# Fitting a nanobody to Immunity protein 50

A lysine on Immunity protein 50, from Pseudomonas, offers the starting nanobody a salt bridge, a hydrogen bond and a surface to rest against. The outcomes below, like the structures, reflect how a computer model sees this interface rather than anything measured in a laboratory.

Target sequence: MKYWNELDGSTLLNKIFSKPIKIGKIALFSLRIENDQPSINLGFDIPEFPDILPEKWKNKGYNTCRIGITCNEISNLKIHNLPTHEIFALEIKNENTHFKLEAKSKSAIMTFSAKFVSLNGPSVYINGPDDYYF

Starting nanobody: QVQLVESGGGLVQAGGSLRLSCAASGSTDDIKQMGWYRQAPGKQRELVAAIGSGGVINYGDFVKGRFTISRGNAKNTVYLQMNSLSVEDTAVYYCAAEEFSSSRRLRVYWGQGTQVTVSS

A model of the two together, with the target as the first chain:
């Protein structure tokens, strides 16, 4: 799987970006595990910013794009060192009957399988202080 | 640390063209966007053009199709092709590079600026 645009729930993503957006670097800020479903929710910033802005987002000084994924029916979860404040390289492989996910940083790795993966967001916000973002 | 080196500024007659270039060096792996801003005397610095991760491009409203930003083969170089220049385009043009960071802080590196002067 190469693009965020290939995930279920990517309708808004497809409207606000003129080109497909590759899955890659993420600035992970939220990991939520619901052991009883079972599910994993990831929240993160991506390095891309929309080039086709909805009217409500224009002229607000937004500089950062946030998305997430909801992973359902997960299995084989392994986590080695999940430090904050690191950039992860995310990979999602479609294995036909399920997805394999790997998030890897300089010091940490998280891997699991999921039957369903869907995209949350996107949304935009101001990451500050913005002394030089004009 | 990222260092930006600009070139291509100068004097040009109205209606003419100019090509700016900017090369980034140092720790460039986490740059998410590079672009050009300009500042005319007595005015605020304003976006001219930016090119980001995935090739996403944004232009300032005043550009109106006259300028084109592009990236060089070695990802750490950007170009600004400026056509149909008018005296109102006279300004100092700054290269900028924005870093992708997990610290939730915007970090921007700036070049020294290059003067563009358009004569009538």
């Amino acid at each position: 799987m190469k693009y965020w645009n290939e995930l279920d729930g990517s309708t808004l993503l497809n409207k606000i970006f003129s080109k497909p957006i590759k899955i890659g670097k993420i600035a992970l800020f939220s990991l939520r595990i619901e052991n009883d479903q079972p599910s994993i929710n990831l929240g993160f910033d991506i390095p891309e910013f929309p080039d086709i802005l909805p009217e409500k987002w224009k002229n607000k000084g937004y500089n950062t794009c946030r998305i997430g994924i909801t992973c359902n029916e997960i299995s084989n979860l392994k986590i080695h060192n999940l430090p904050t404040h690191e950039i992860f390289a995310l990979e999602i492989k479609n294995e036909n009957t399920h997805f394999k996910l790997e998030a890897k940083s300089k010091s940490a790795i998280m891997t699991f399988s999921a039957k369903f993966v869907s995209l949350n967001g996107p949304s935009v916000y101001i990451n500050g202080p913005d002394d030089y973002y004009f | 640390q990222v260092q930006l080196v600009e070139s291509g500024g100068g004097l040009v007659q109205a209606g003419g063209s100019l090509r700016l270039s900017c090369a980034a060096s140092g720790s460039t792996d986490d740059i998410k966007q590079m672009g050009w801003y300009r500042q005319a005397p007595g005015k605020q610095r304003e976006l001219v053009a930016a090119i980001g991760s995935g090739g996403v491009i944004n232009y300032g409203d005043f550009v109106k199709g006259r300028f084109t930003i592009s990236r060089g083969n070695a990802k750490n170089t950007v170009y600004l092709q400026m056509n149909s220049l008018s005296v109102e385009d006279t300004a100092v043009y700054y290269c900028a590079a924005e870093e992708f960071s997990s610290s939730r802080r915007l970090r921007v590196y700036w070049g020294q600026g290059t003067q563009v002067t358009v004569s009538s």

Numbering is sequential along each chain, with no antibody scheme, and residues belong to the binder unless marked as the target's. Each candidate is built on and compared with the template, the best design so far.

## CDR3 and its neighbouring loops

Does S101Y, replacing a CDR3 serine that grazes target A27 and I87, bring about stronger binding than the template's?

Result: No, predicted binding weakens. No reliable pose emerges, perhaps because tyrosine is too bulky here.

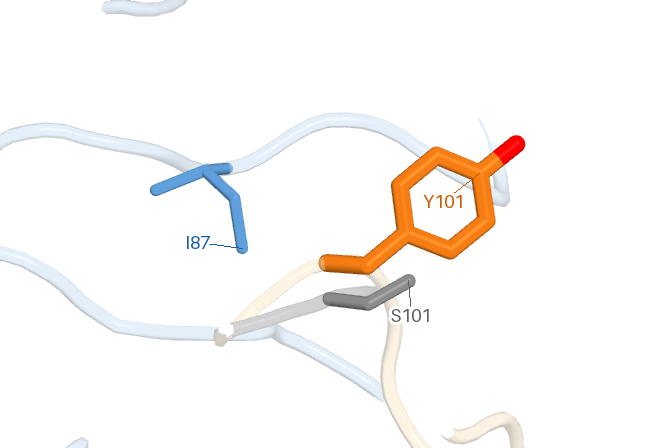
S101Y is shown near target I87, with the old side chain gray, the new one orange and the target blue. Throughout, dashed lines are the polar contacts of just the one model drawn; the description keeps to bonds found in a majority of the models.

How does K32V+E98R+S103A affect recognition of the target? K32 in CDR1 rests on target P47, while E98 and S103 in CDR3 have no steady partner.

Result: Predicted recognition improves greatly, and this becomes the template. In a shifted pose, V32 keeps target P47, R98 hydrogen-bonds to the backbone of target N63 and meets target F134, and A103 brushes target Y125 and N127. Q33 also bonds to target N63. Arginine's reach may help, but no edit is isolated.

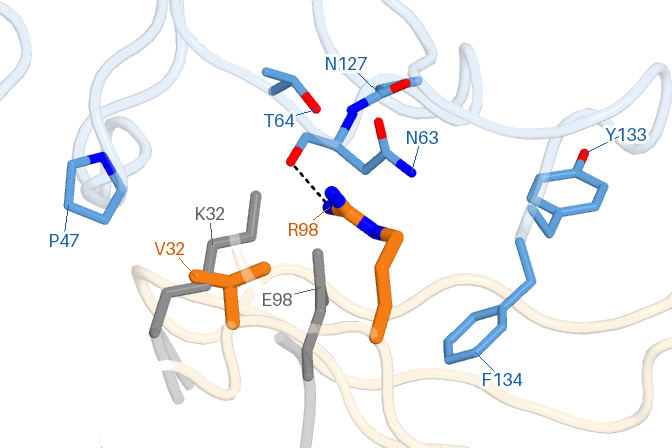
E98R and K32V are shown with target P47, N63 and F134.

If the binder carried N58G+S102T+R104S, would binding get stronger? N58 in CDR2 touches target G61, S102 touches target H85, and R104 has no lasting contact.

Result: No, it is predicted to weaken sharply. The pose shifts and G58 loses its contact, although T102 meets target A27 and H85, and S104 bonds to that histidine. Losing the N58 side chain may outweigh these gains.

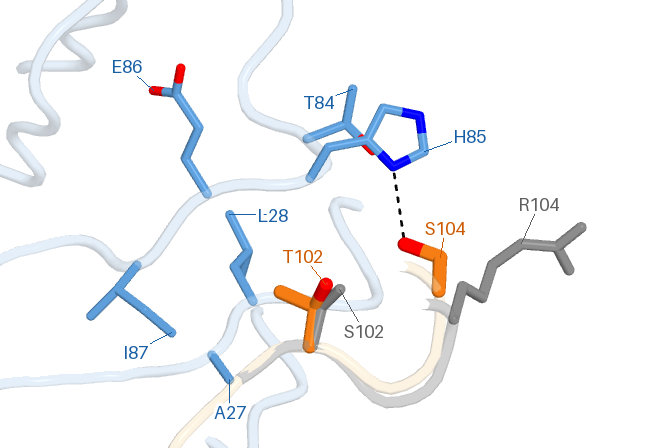
S102T and R104S are shown with target A27 and H85.

Does S101Y strengthen binding on the present template, where S101 still skims target A27 and I87?

Result: No, computed binding weakens greatly. Again the model cannot place the binder with confidence, suggesting that a light contact need not mean spare room.

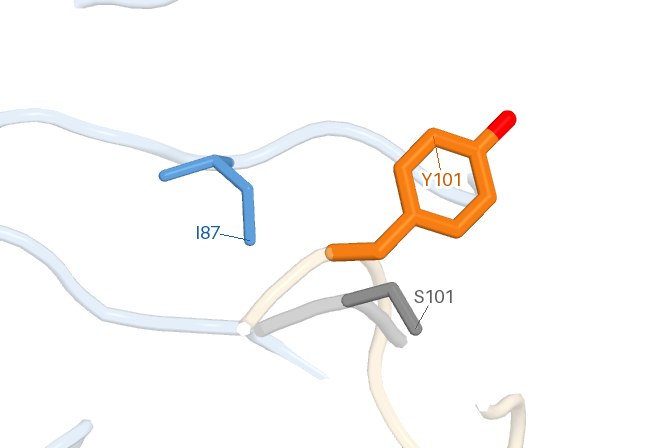
S101Y is shown beside target I87.

## CDR2

What does G52L, at a glycine with no steady target contact, do to recognition?

Result: Modelled recognition improves, and L52 joins the template. Leucine lies against target F49 and N63, probably filling space that glycine leaves empty. Nearby, N58 gains a hydrogen bond to the backbone of target Y62, while S53 loses one to that of target P47.

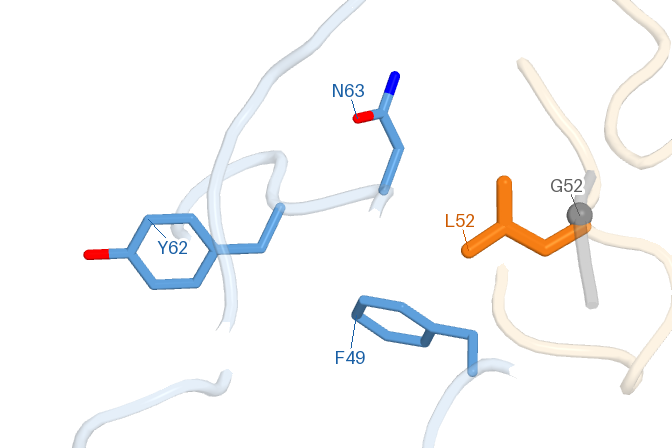
G52L is shown with target F49, Y62 and N63.

## Along CDR3

Would binding get stronger with R98I+R104G+L106N? R98 bonds to target T64 and the backbone of target N63, R104 grazes target H85, and L106 rests on target G128.

Result: No, predicted binding stays about the same, and the template is kept. I98 trades those bonds for packing against target P129. The G104 backbone bonds to target Y125, and the N106 backbone to target N127 and Y132, possibly offsetting the loss.

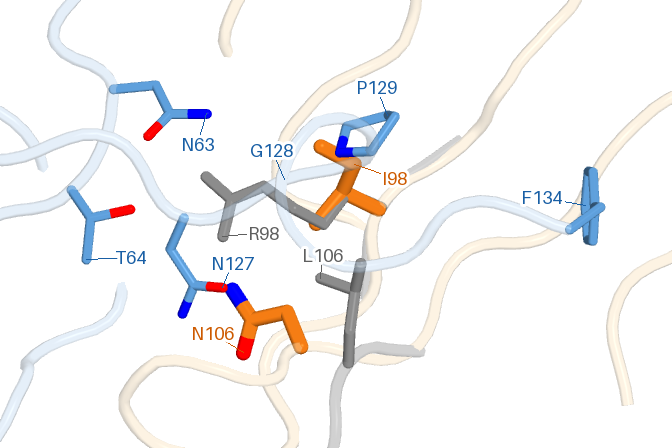
R98I and L106N are shown with target N63, T64, N127 and P129.

Does R98N+L106N strengthen binding, given that R98 bonds to target N63 and T64 and L106 lies against target G128?

Result: No, modelled binding weakens. N106 bonds to target N127, but N98 only brushes target N63 and N127. Asparagine is probably too short to reproduce arginine's bonds.

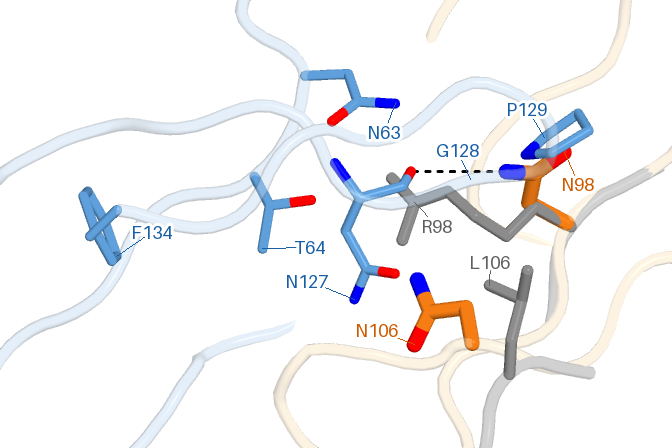
R98N and L106N are shown with target N63, T64, N127 and G128.

How does R98T+F100V affect recognition? R98 bonds to target N63 and T64, while F100 nestles among target K25, I26, A27, D45, I46, P47 and I87.

Result: Predicted recognition suffers badly. No dependable pose forms. Valine may underfill the largely nonpolar site of F100, though losing arginine could also be responsible.

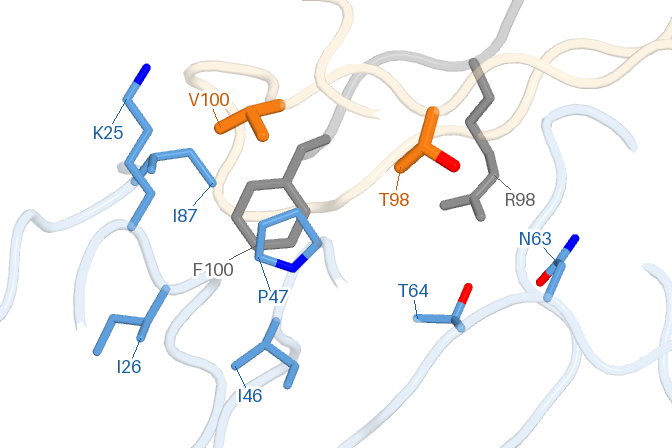
F100V and R98T are shown with target I26, I46, P47, N63 and I87.

If the binder carried L106N+V108Y, would binding get stronger? L106 touches target G128, and V108 touches target F134.

Result: Yes, it is predicted to get stronger, and both edits enter the template. N106 bonds to the backbone of target G128 and meets target Y132. Y108 bonds to the backbone of target N127 and covers target G128 and P129. Framework R45 gains a salt bridge with target D130. The polar pair plausibly suits this loop's exposed backbone.

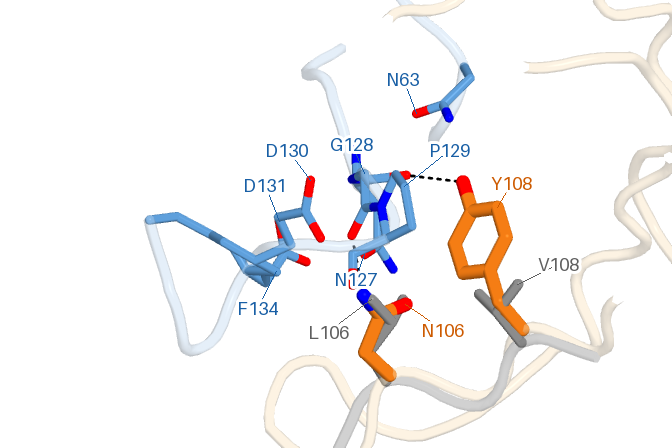
L106N and V108Y are shown with target N127, G128, P129 and F134.

Does S102I+R105M bring about stronger binding? S102 rests on target H85, and R105 skims target H85 and Y132.

Result: No, computed binding weakens greatly. I102 moves to target K25, I87 and A89, and M105 meets target E86. V32 loses target P47 and Q33 its bond to target N63, so the new hydrophobic contacts may pull the binder out of position.

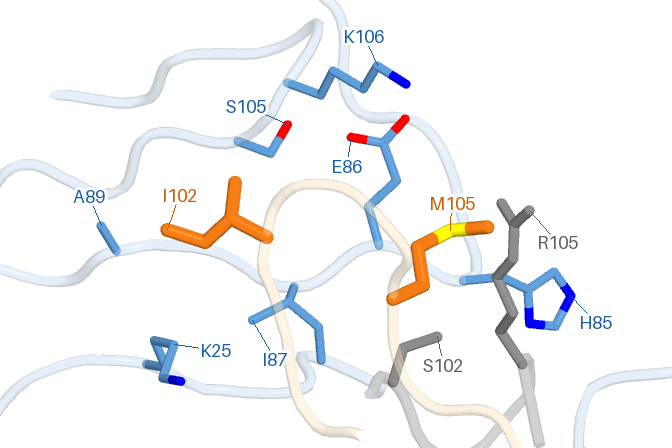
S102I and R105M are shown with target K25, H85, E86 and I87, the old binder laid onto the new pose.

What is the effect of S102R+R104G+Y108I on recognition? S102 touches target H85, R104 grazes target H85 and Y132, and Y108 engages target N127 through P129.

Result: Modelled recognition suffers severely. R102 reaches target A27, L28, F29 and H85, and the G104 backbone bonds to target N127. However, I108 has no steady contact and Y37 loses target P129, suggesting a looser hold on that loop.

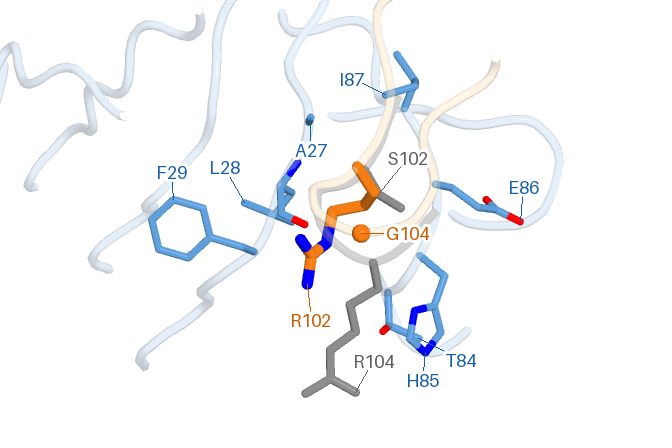
S102R and R104G are shown with target A27, L28, F29 and H85.

## Across the CDRs

Would D30Y+L52K+F100M make binding stronger? D30 forms a salt bridge with target K25, L52 meets target F49 and N63, and F100 occupies the patch around target I26 and I46.

Result: No, binding is expected to weaken greatly. No convincing pose is found. Removing a charge pair, charging a nonpolar contact and losing an aromatic ring could each contribute.

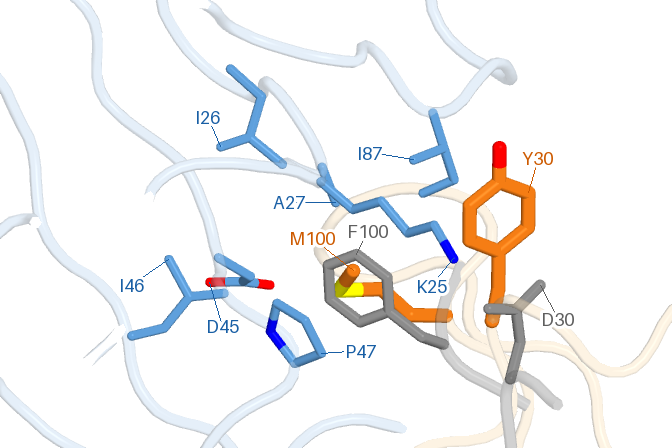
F100M and D30Y are shown with target K25, I26, I46 and I87.

## The middle and flanks of CDR3

Does S102R alone, at the serine resting on target H85, strengthen binding?

Result: No, predicted binding roughly matches that of the template, which is kept. R102 still meets target H85, so a long, flexible side chain seems tolerable. The R45 salt bridge and the N106 bond to target G128 disappear, suggesting that neither is essential.

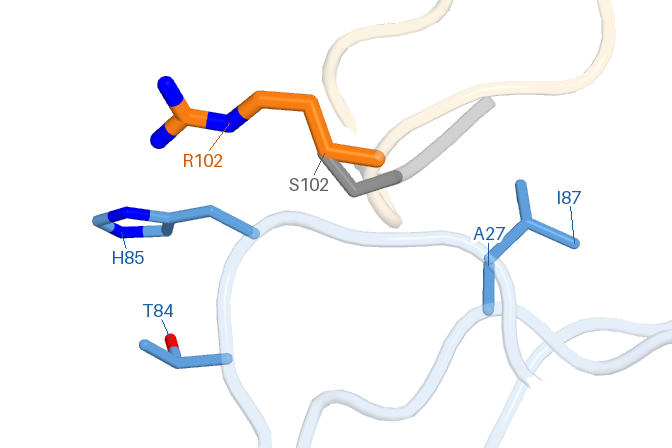
S102R is shown with target A27, T84, H85 and I87.

How does R98N alone affect recognition, given that R98 bonds to the backbone of target N63?

Result: Predicted recognition suffers greatly. N98 merely grazes target N63 and N127, and N106 loses its bond to target G128. This isolates position 98, where arginine's length or charge probably matters.

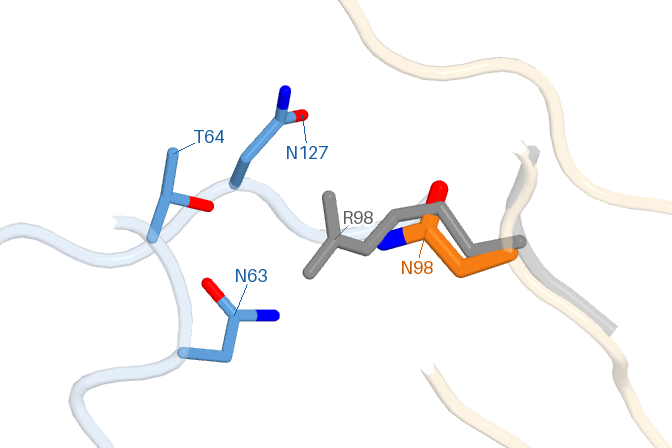
R98N is shown with target N63, T64 and N127.

If the binder carried R98E+S101A+Y108I, would binding get stronger? R98 and Y108 bond to the target backbone at N63 and N127 respectively, and S101 brushes target A27 and I87.

Result: No, it is predicted to weaken sharply. A101 keeps the light contacts, but E98 only skims target N127, and I108 retains just target P129. The lost hydrogen bonds are a likely cause.

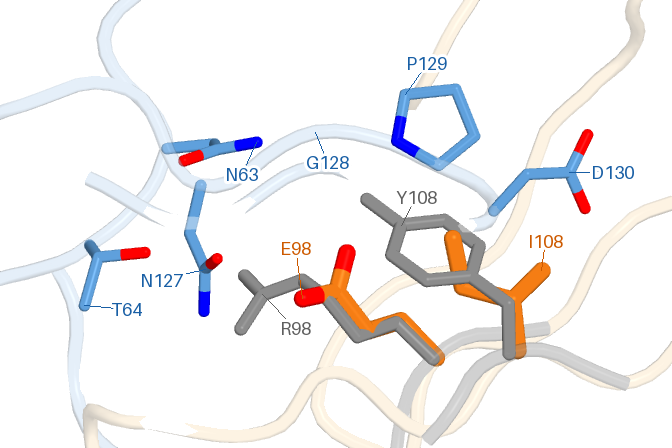
Y108I and R98E are shown with target N63, N127 and P129.

Does R98D+F100Y bring about stronger binding? R98 bonds to target N63, and F100 sits among target I26, I46, I87 and their neighbours.

Result: No, computed binding weakens greatly, with no trustworthy pose. Aspartate cannot donate hydrogen bonds as arginine does, and tyrosine's hydroxyl may fit poorly, but the effects cannot be separated.

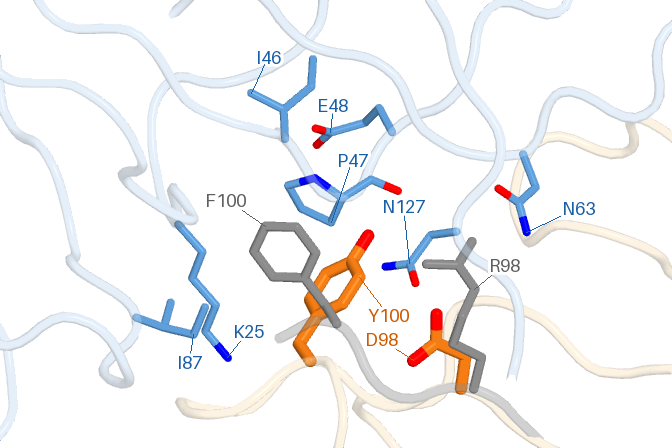
F100Y and R98D are shown with target K25, I46, N63 and I87, the candidate laid onto the template's pose.

What does R98Y+R105Y+Y108F do to recognition? R98 bonds to target N63, R105 grazes target H85 and Y132, and Y108 engages target N127 through P129.

Result: Modelled recognition suffers badly. Y98 bonds to target T64, and Y105 meets target H85. F108 still covers target G128 and P129 but, lacking a hydroxyl, makes no bond to target N127. Packing may not make up for the bonds lost to the target backbone.

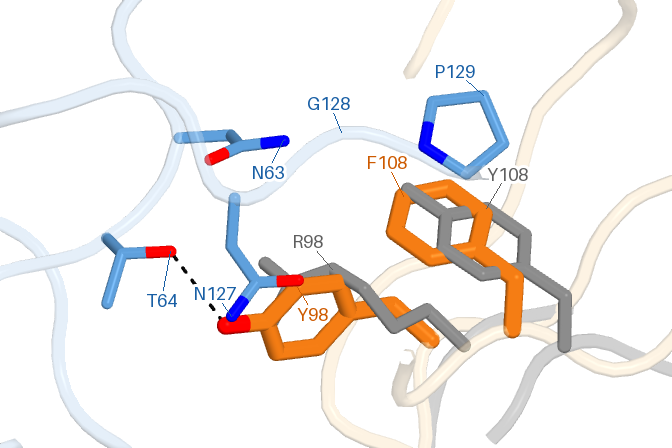
Y108F and R98Y are shown with target N63, T64, N127 and P129.

## CDR1 and CDR2

Would binding get stronger with V32I+L52Y? V32 lies against target P47, and L52 against target F49 and N63.

Result: No, it is predicted to weaken greatly. Both positions keep their partners, and Y52 adds a bond to the backbone of target N63. Yet Q33 loses its bond to that residue and N58 loses target G61, so the larger side chains may crowd their neighbours.

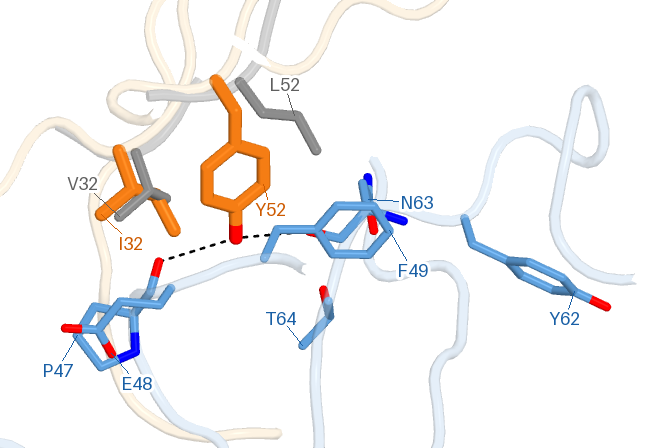
L52Y and V32I are shown with target P47, F49 and N63.

## The whole interface

The best design carries K32V+G52L+E98R+S103A+L106N+V108Y. It is predicted to bind far better than the starting nanobody, through a confidently modelled interface.

Final sequence: QVQLVESGGGLVQAGGSLRLSCAASGSTDDIVQMGWYRQAPGKQRELVAAILSGGVINYGDFVKGRFTISRGNAKNTVYLQMNSLSVEDTAVYYCAAREFSSARRNRYYWGQGTQVTVSS

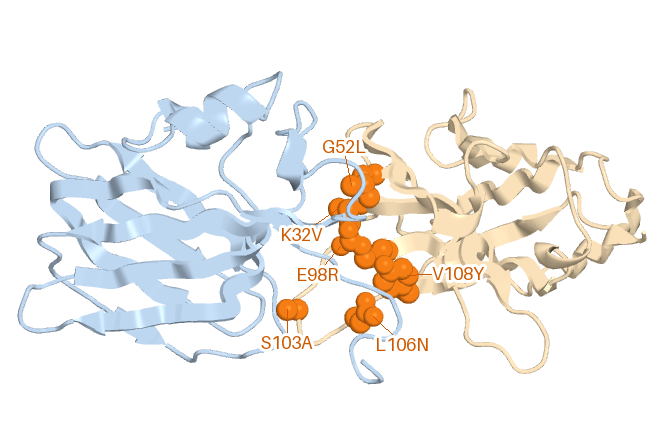
The final complex shows the target in pale blue and the binder in pale orange, with side chains that differ from the start as orange spheres.

The predictions favor nonpolar side chains of fitting size: F100 in the patch around target I26, I46 and I87, V32 on target P47, and L52 against target F49 and N63. Of these, only leucine's benefit is isolated.

They also favor side chains that hydrogen-bond to the target backbone: a long R98 reaching target N63, an aromatic Y108 reaching target N127, and N58 reaching target Y62. N106 accompanies Y108 along the same target loop, and acidic D30 pairs with target K25. Position 102 accepts serine or arginine.

The predictions argue most directly against tyrosine at 101 and asparagine at 98. Combined edits also caution against replacing F100 or Y108, enlarging 32 and 52 together, or making 102 and 105 both hydrophobic. In these models, a new contact often fails to repay the loss of established ones.